Side-chain substitutions in a minibinder against CheD

The target is the probable chemoreceptor glutamine deamidase CheD from Nitrospirota.

Target sequence: MTPIHTPDALKVYLQPGELYVGEEPTKVVTVLGSCVSVTLFCKRLQIGAICHGVLPHCRKVKKCHELCRDSFKYVDCSLHYMIGRMRSSGCMDSELEVKLFGGADTLPSQKENTIGSMNVKMALEMIRQEHLRIIAADVGDSFGRKIIFLTHTGDVYLKRLKDAAALVQKPGVTFKTRGK

Starting binder sequence: NEIDWKNLTVDQLQILAQKYKEKGYTFEQFSEIFKKKAKGSTKFGFNLTLEDALEVAKIVFKQ

A model of the two together, with the target as the first chain:
Amino acid sequence: MTPIHTPDALKVYLQPGELYVGEEPTKVVTVLGSCVSVTLFCKRLQIGAICHGVLPHCRKVKKCHELCRDSFKYVDCSLHYMIGRMRSSGCMDSELEVKLFGGADTLPSQKENTIGSMNVKMALEMIRQEHLRIIAADVGDSFGRKIIFLTHTGDVYLKRLKDAAALVQKPGVTFKTRGK
Amino acid sequence: NEIDWKNLTVDQLQILAQKYKEKGYTFEQFSEIFKKKAKGSTKFGFNLTLEDALEVAKIVFKQ
């Protein structure tokens, strides 16, 4: 007998600095260079969340006394929000499946304190501080990544890309490197 | 082959900043060029602010 086909899921293209929390089946597509995505998934609730953090830390924290809707470009703000949303949906911390992707370095002179490595470091530190455990990771190196996250299963499909510097999250748009 | 200075991703911005650094520009010189090329925009690469974009460039120039 052939397997029962799952219903068509919603499809979301996640842009840099955006975040998605899916309480219904959603296929989330995003492309990563030096940026990172963290996925959170609760199997019991079938709820998943994913971010696309561009920079590690919000410099405006001391000045932020109002809701900041642009904060999701920052890894720290995105993780804080997603963990809070999963908890408010009834997910226990012990049920959170955490995965981390991205953080590539593409510049030939890069050694330490690169944007990619800073994004990975911030994500890892926050995950540790929250006492959460990463169950899968694919980070660093010099290649870009295209990922597809299924919010109801927690699955992440990953394809490594040879040209991290040309990554643009718009469908059909490619930025070609001119002076590699 | 005009660069779209208003729609650069962080990765594209890093590469662009590196090219200017290699040509001998200072961060301050690059910043002035960037501001002129992106005139009238406070959003870069899907809601980056000008401040965020210049911070990315600053990190590259410090390398």
């Amino acid at each position: 007998m052939t397997p029962i086909h799952t219903p068509d899921a919603l499809k979301v293209y996640l842009q840099p600095g955006e975040l998605y929390v899916g309480e219904e089946p959603t296929k989330v597509v995003t492309v990563l260079g030096s940026c990172v995505s963290v996925t959170l998934f609760c199997k019991r609730l079938q709820i998943g969340a994913i971010c696309h953090g561009v920079l590690p830390h919000c410099r405006k924290v001391k000045k932020c006394h109002e809701l900041c809707r642009d904060s999701f470009k920052y890894v720290d703000c995105s993780l804080h929000y997603m963990i809070g949303r999963m908890r408010s949906s009834g997910c226990m911390d012990s049920e959170l499946e955490v995965k981390l992707f991205g953080g590539a370095d593409t510049l030939p002179s890069q050694k330490e304190n690169t944007i990619g490595s800073m994004n990975v470091k911030m994500a890892l530190e926050m995950i540790r501080q929250e006492h959460l455990r990463i169950i899968a990771a694919d980070v660093g190196d010099s290649f870009g990544r295209k990922i597809i996250f299924l919010t109801h299963t927690g699955d992440v499909y990953l394809k490594r890309l040879k040209d991290a510097a040309a990554l643009v999250q718009k469908p059909g748009v490619t930025f070609k490197t001119r002076g590699k | 082959n005009e660069i779209d200075w208003k729609n650069l991703t962080v990765d594209q911005l890093q590469i662009l900043a590196q090219k200017y650094k290699e040509k001998g520009y200072t961060f301050e010189q690059f910043s002035e060029i960037f501001k002129k090329k992106a005139k009238g925009s406070t959003k870069f690469g899907f809601n980056l602010t000008l401040e965020d974009a210049l911070e990315v460039a600053k990190i590259v120039f410090k390398q």

All structures and binding outcomes here are computer predictions, not measurements.

The first step makes two substitutions in the binder, I15V and Q63N, and the result is expected to be a stronger binder. In helix 1, I15 lies against target A165, whereas the smaller valine meets target V168. At the C-terminus, Q63 hydrogen-bonds to the backbone of target N113; the shorter asparagine keeps that bond, adds one to the backbone of E112 and rests against Q110. Binder Q12 loses touch with target F175. A closer fit to the target loop may help, but neither substitution can be credited alone. This design becomes the incumbent, the best so far, on which the next step builds.

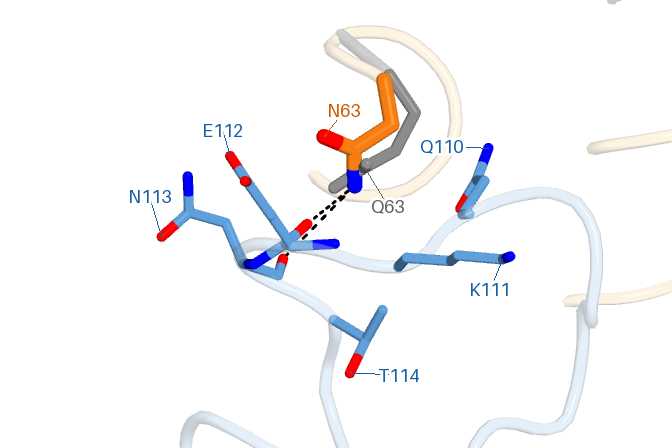
Q63N beside target Q110, E112 and N113, with the old side chain gray, the new one orange and target residues blue. Dashes in these pictures mark polar contacts in a single prediction; some don't hold up in repeat predictions, and the text doesn't count them.

Next come L48R, in the loop before helix 3, and E51R, in that helix. Together they are expected to leave binding about the same. R48 grazes target K73, much as the leucine does, and R51 gives up the glutamate's faint contact with target R59. The pose shifts, costing binder N47 its backbone hydrogen bond to target K73 and binder D52 its salt bridge to target R59. Arginines seem poor partners for this basic patch, yet no clear penalty appears. The incumbent stays.

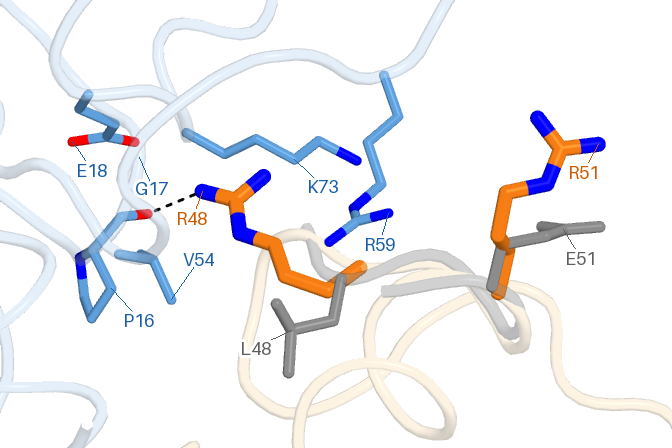
L48R and E51R near target V54, R59 and K73.

With V15N and E55W, the design is expected to be neither a stronger nor a weaker binder. The tryptophan in helix 3 spreads over target L55, P56, R59, I115 and M118, where the glutamate only brushes R59. The polar N15, however, leaves target V168 and just reaches L107. Binder Q18 gains a hydrogen bond to target S109, while binder D11 loses one to target T106 and binder D52 loses its salt bridge to target R59. Gains and losses may cancel, and neither substitution is kept.

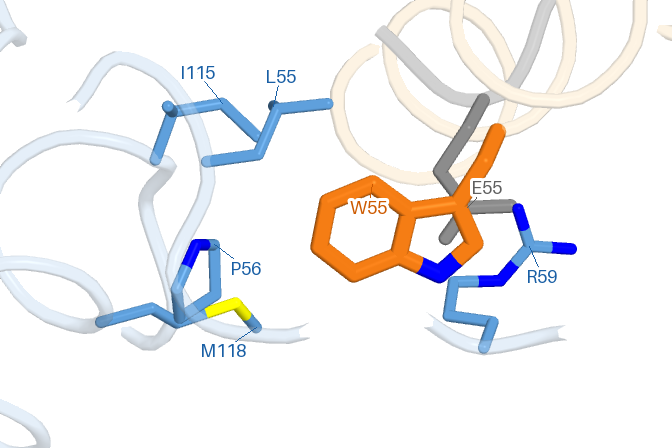
E55W among target L55, P56, R59, I115 and M118.

I59L and V60E, neighbors in helix 3, are expected to make a far weaker binder. In the incumbent, I59 sits against target I115 and M118, and V60 touches target L107 while its backbone hydrogen-bonds to Q110. The variant cannot be placed reliably on the target, so there are no new contacts to read. A charge beside the hydrophobic L107 is a plausible cause, though leucine's different branching could also spoil the fit. Both are discarded.

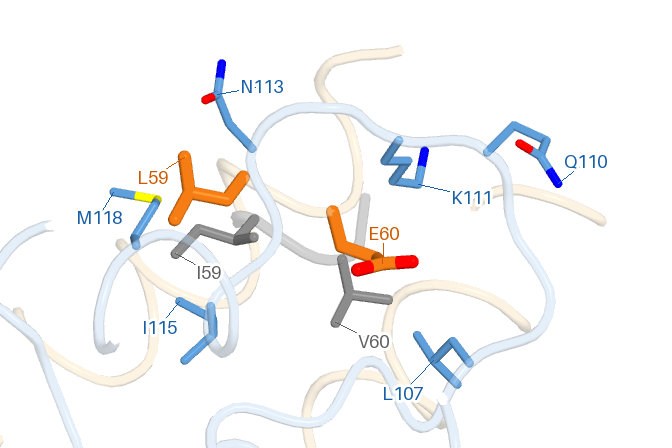
I59L and V60E with target L107, Q110, I115 and M118.

The helix 1 pair Q14R and K21R is expected to give a much weaker binder, again without a dependable docked structure. In the incumbent, K21 only skims target Q110, but Q14 hydrogen-bonds to target S34 and nestles against L107 and I115. Position 14 is therefore the likelier source of trouble, since a long, charged arginine may not fit where a neutral amide does. The incumbent stands.

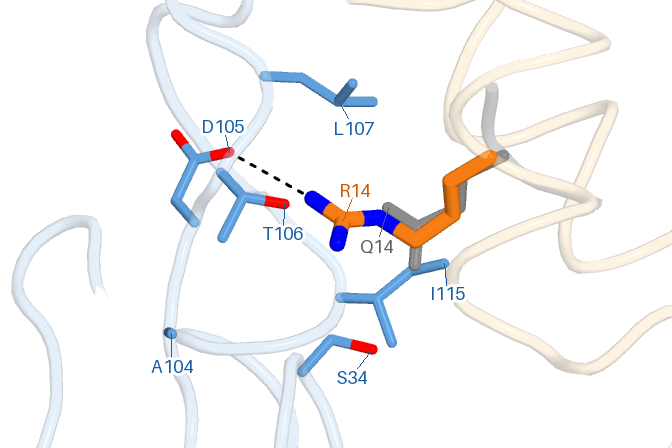
Q14R near target S34, L107 and I115.

F46D, a single substitution in the loop before helix 3, is expected to yield a stronger binder. The phenylalanine lies against target Q15 and P16, and the aspartate against P16 and V54, while binder D52 loses its close packing with target Y74. These contacts do not readily explain the gain. Perhaps the loop settles better with a small side chain, or the negative charge suits the basic target residues nearby. F46D joins the incumbent.

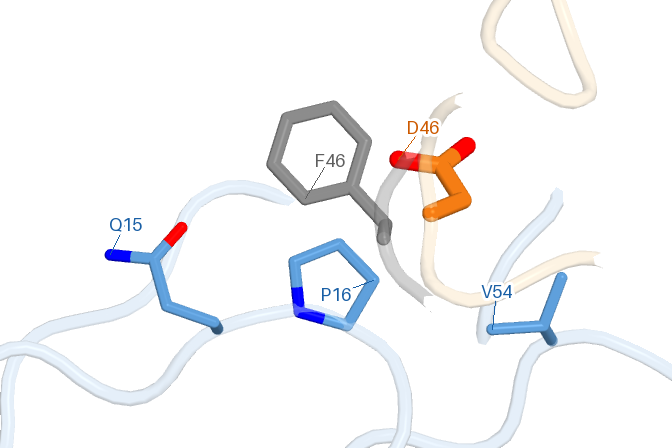
F46D beside target Q15, P16 and V54.

The following step combines T49E and I59V, and this design is expected to be a stronger binder. In the loop, T49 hardly reaches target K73, but the longer, acidic E49 forms salt bridges with both K60 and K73. V59 keeps the isoleucine's contacts with target I115 and M118. Elsewhere in helix 3, D52 packs against target Y74 again and V56 meets target L55. The salt bridges are the most obvious explanation, although the smaller valine may also let the helix seat better. Both are carried forward.

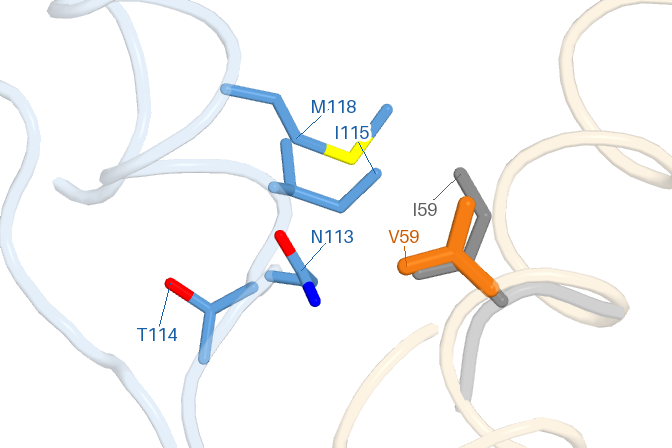
I59V against target I115 and M118.

A weaker binder is expected from Q14K and Q18K in helix 1. K14 keeps the glutamine's contacts with target S34, L107 and I115 and adds a hydrogen bond to T106. K18 stays against target L107 but trades a hydrogen bond with S109 for one with the backbone of P108. Binder V56 loses target L55. Little is visibly lost, so the cost may lie in partly burying positive charge without an acidic partner, which would also fit the result with R14. The incumbent keeps its glutamines.

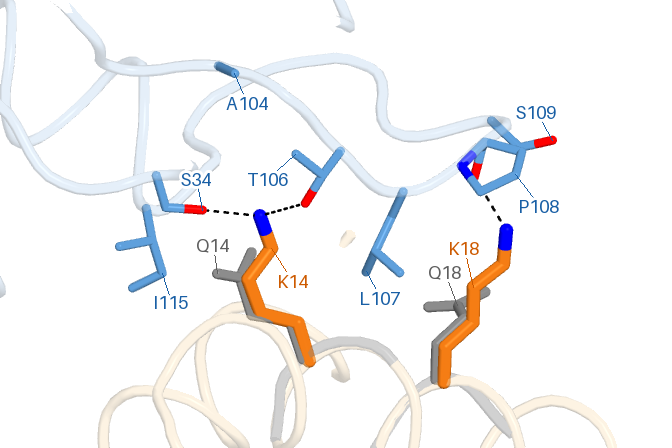
Q14K and Q18K near target S34, T106, L107, P108 and S109.

D52E and E55P, both in helix 3, are expected to produce a weaker binder. E52 preserves the aspartate's salt bridge to target K73, hydrogen bond to Y74 and contact with L55. P55, by contrast, loses the salt bridge that E55 makes with target R59 in the incumbent, and binder V56 again parts from target L55. Since the design with W55 holds its ground, the lost charge may matter less than proline's tendency to distort a helix. The pair is set aside.

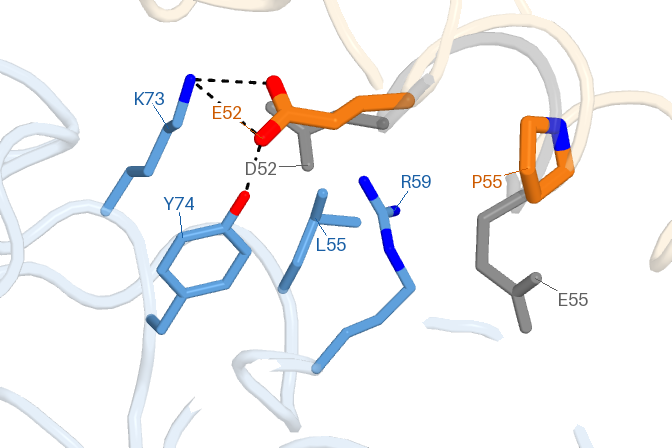
D52E and E55P facing target L55, R59, K73 and Y74.

I3V, in the binder's N-terminal loop, is expected to bind about as well as the incumbent. Neither side chain makes lasting contact with the target, so trimming one carbon plausibly matters little. I3 is retained.

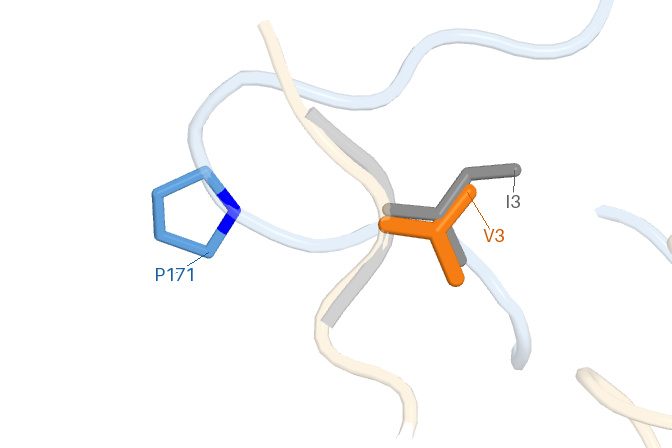
I3V with target P171.

Pairing I3D with L48N is expected to make a weaker binder. Position 3 remains out of contact. L48 rests on target L55 in the incumbent, whereas N48 hydrogen-bonds to target K60. The surrounding loop loses its grip: binder D46 leaves target P16 and V54, and binder N47 loses its backbone bond to target K73. That rearrangement may explain the result, but D3 could also unsettle the binder's own fold, and the earlier design with R48 shows no clear loss. Neither is adopted.

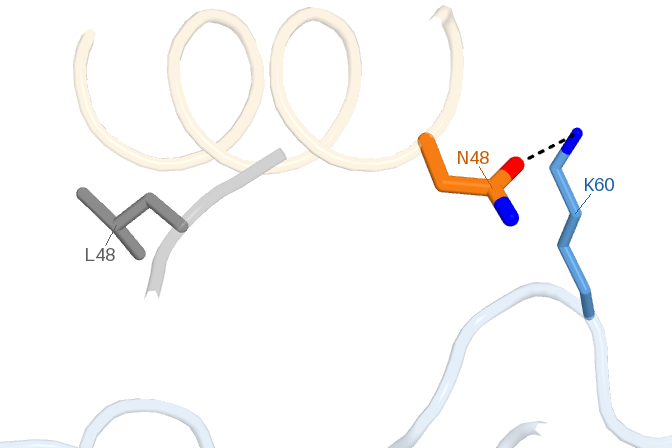
L48N beside target K60, with the old binder laid onto the new pose.

For D4S and Q12Y, no real change in binding is expected. In the N-terminal loop, S4 turns a glancing contact with target P171 into a hydrogen bond between backbones. In helix 1, Y12 adds target Q169 and K170 to the V168 and P171 already touched by the glutamine. Extra contact with this stretch near the target's C-terminus seems to be worth little, and the incumbent remains.

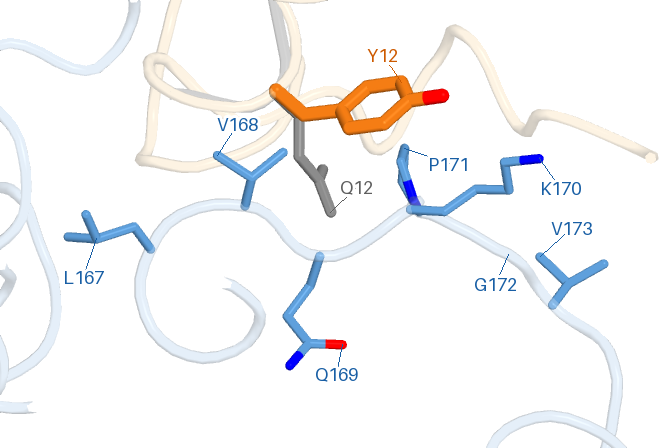
Q12Y along target V168, Q169, K170 and P171.

Q18L is expected to be an equally good binder. The leucine keeps the contact with target L107 but cannot hydrogen-bond to S109. Either that bond contributes little or hydrophobic contact makes up for it. Q18 stays.

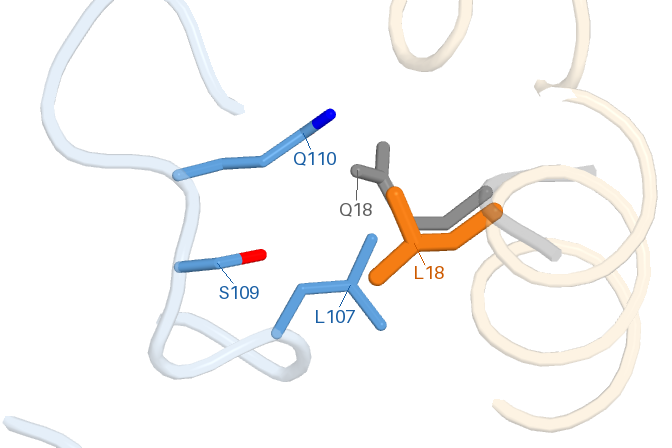
Q18L beside target L107 and S109.

With N47G and K62E, binding is expected to stay roughly level. Loop position 47 hydrogen-bonds to target K73 through its backbone, which glycine does just as asparagine does. Position 62, at the end of helix 3, stays clear of the target with either charge. The incumbent is unchanged.

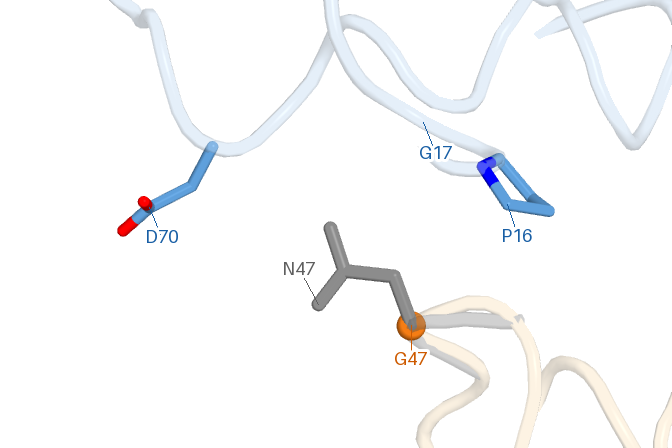
N47G near target P16, G17 and D70.

E51L is expected to make little difference to binding. The glutamate lightly touches target R59 and K60, and the leucine only R59. Binder K43 gains a salt bridge to target D70 and binder N47 leans on target K73, with no evident benefit. As with R51, this position appears tolerant, and the substitution is dropped.

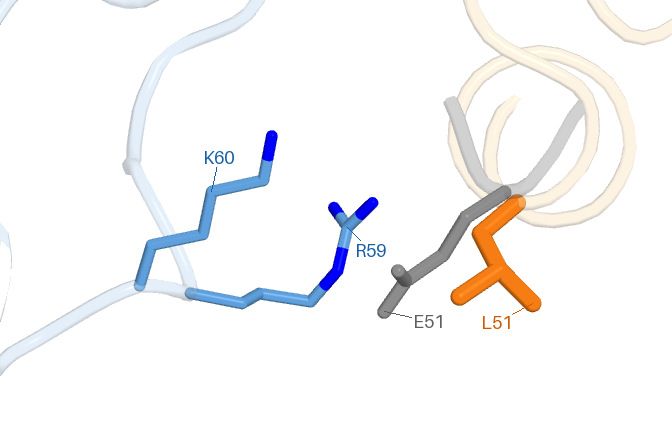
E51L near target R59 and K60.

Q12E is expected to be a comparable binder to the incumbent. The glutamate keeps the contact with target V168 and loses that with P171. Taken with Y12, this suggests that position 12 accepts quite different side chains. It is not carried forward.

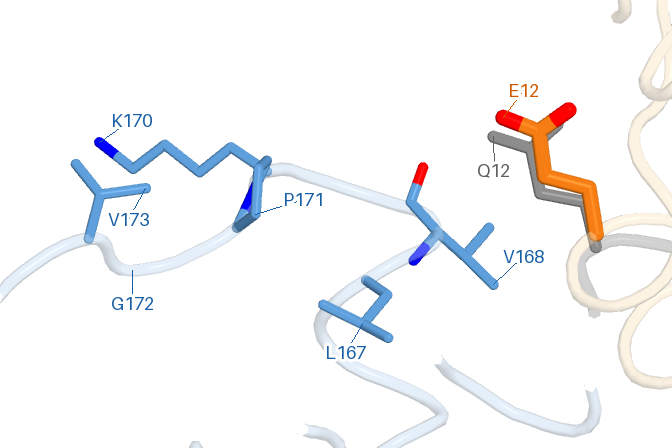
Q12E near target V168 and P171.

The best design overall carries I15V, F46D, T49E, I59V and Q63N. It has a confidently modelled interface and is expected to be a far stronger binder than the starting design.

Final binder sequence: NEIDWKNLTVDQLQVLAQKYKEKGYTFEQFSEIFKKKAKGSTKFGDNLELEDALEVAKVVFKN

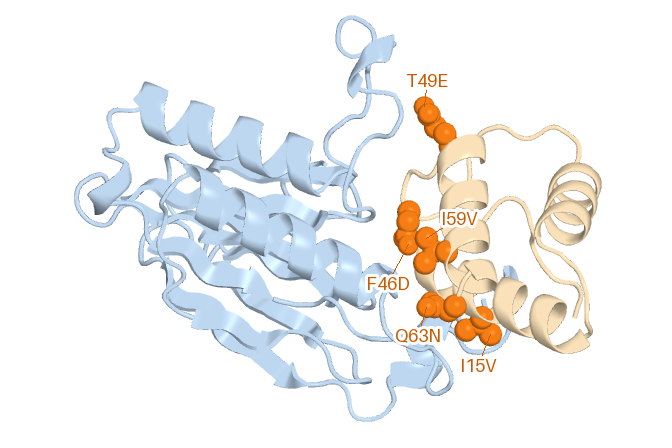
The whole final complex, with the target pale blue, the binder pale orange and the side chains that differ from the start as orange spheres.

Against the target's hydrophobic surface of V54, L55, L107, I115, M118 and V168, the predictions favor compact nonpolar side chains: binder V10, V15, L48, V56 and V59. Beside these, binder D11 hydrogen-bonds to target S34 and T106, the neutral Q14 to S34, and N63 to the backbone of N113. Positions 10, 11 and 56 are never varied, so their roles rest on modelled contacts alone.

Toward the basic patch of target R59, K60 and K73, the predictions favor acids, with binder E49, D52 and E55 forming salt bridges, although position 55 also appears to tolerate tryptophan. Nearby, aspartate at binder position 46 is preferred to phenylalanine, the only gain traced to a single substitution. Binder positions 12, 47, 51 and 62 look permissive.

The predictions argue against positive charge at binder position 14, an acid at 60, proline within helix 3, and the combination of D3 with N48. Each of these warnings comes from paired substitutions, so the blame is inferred. Additional contacts alone do not guarantee stronger predicted binding.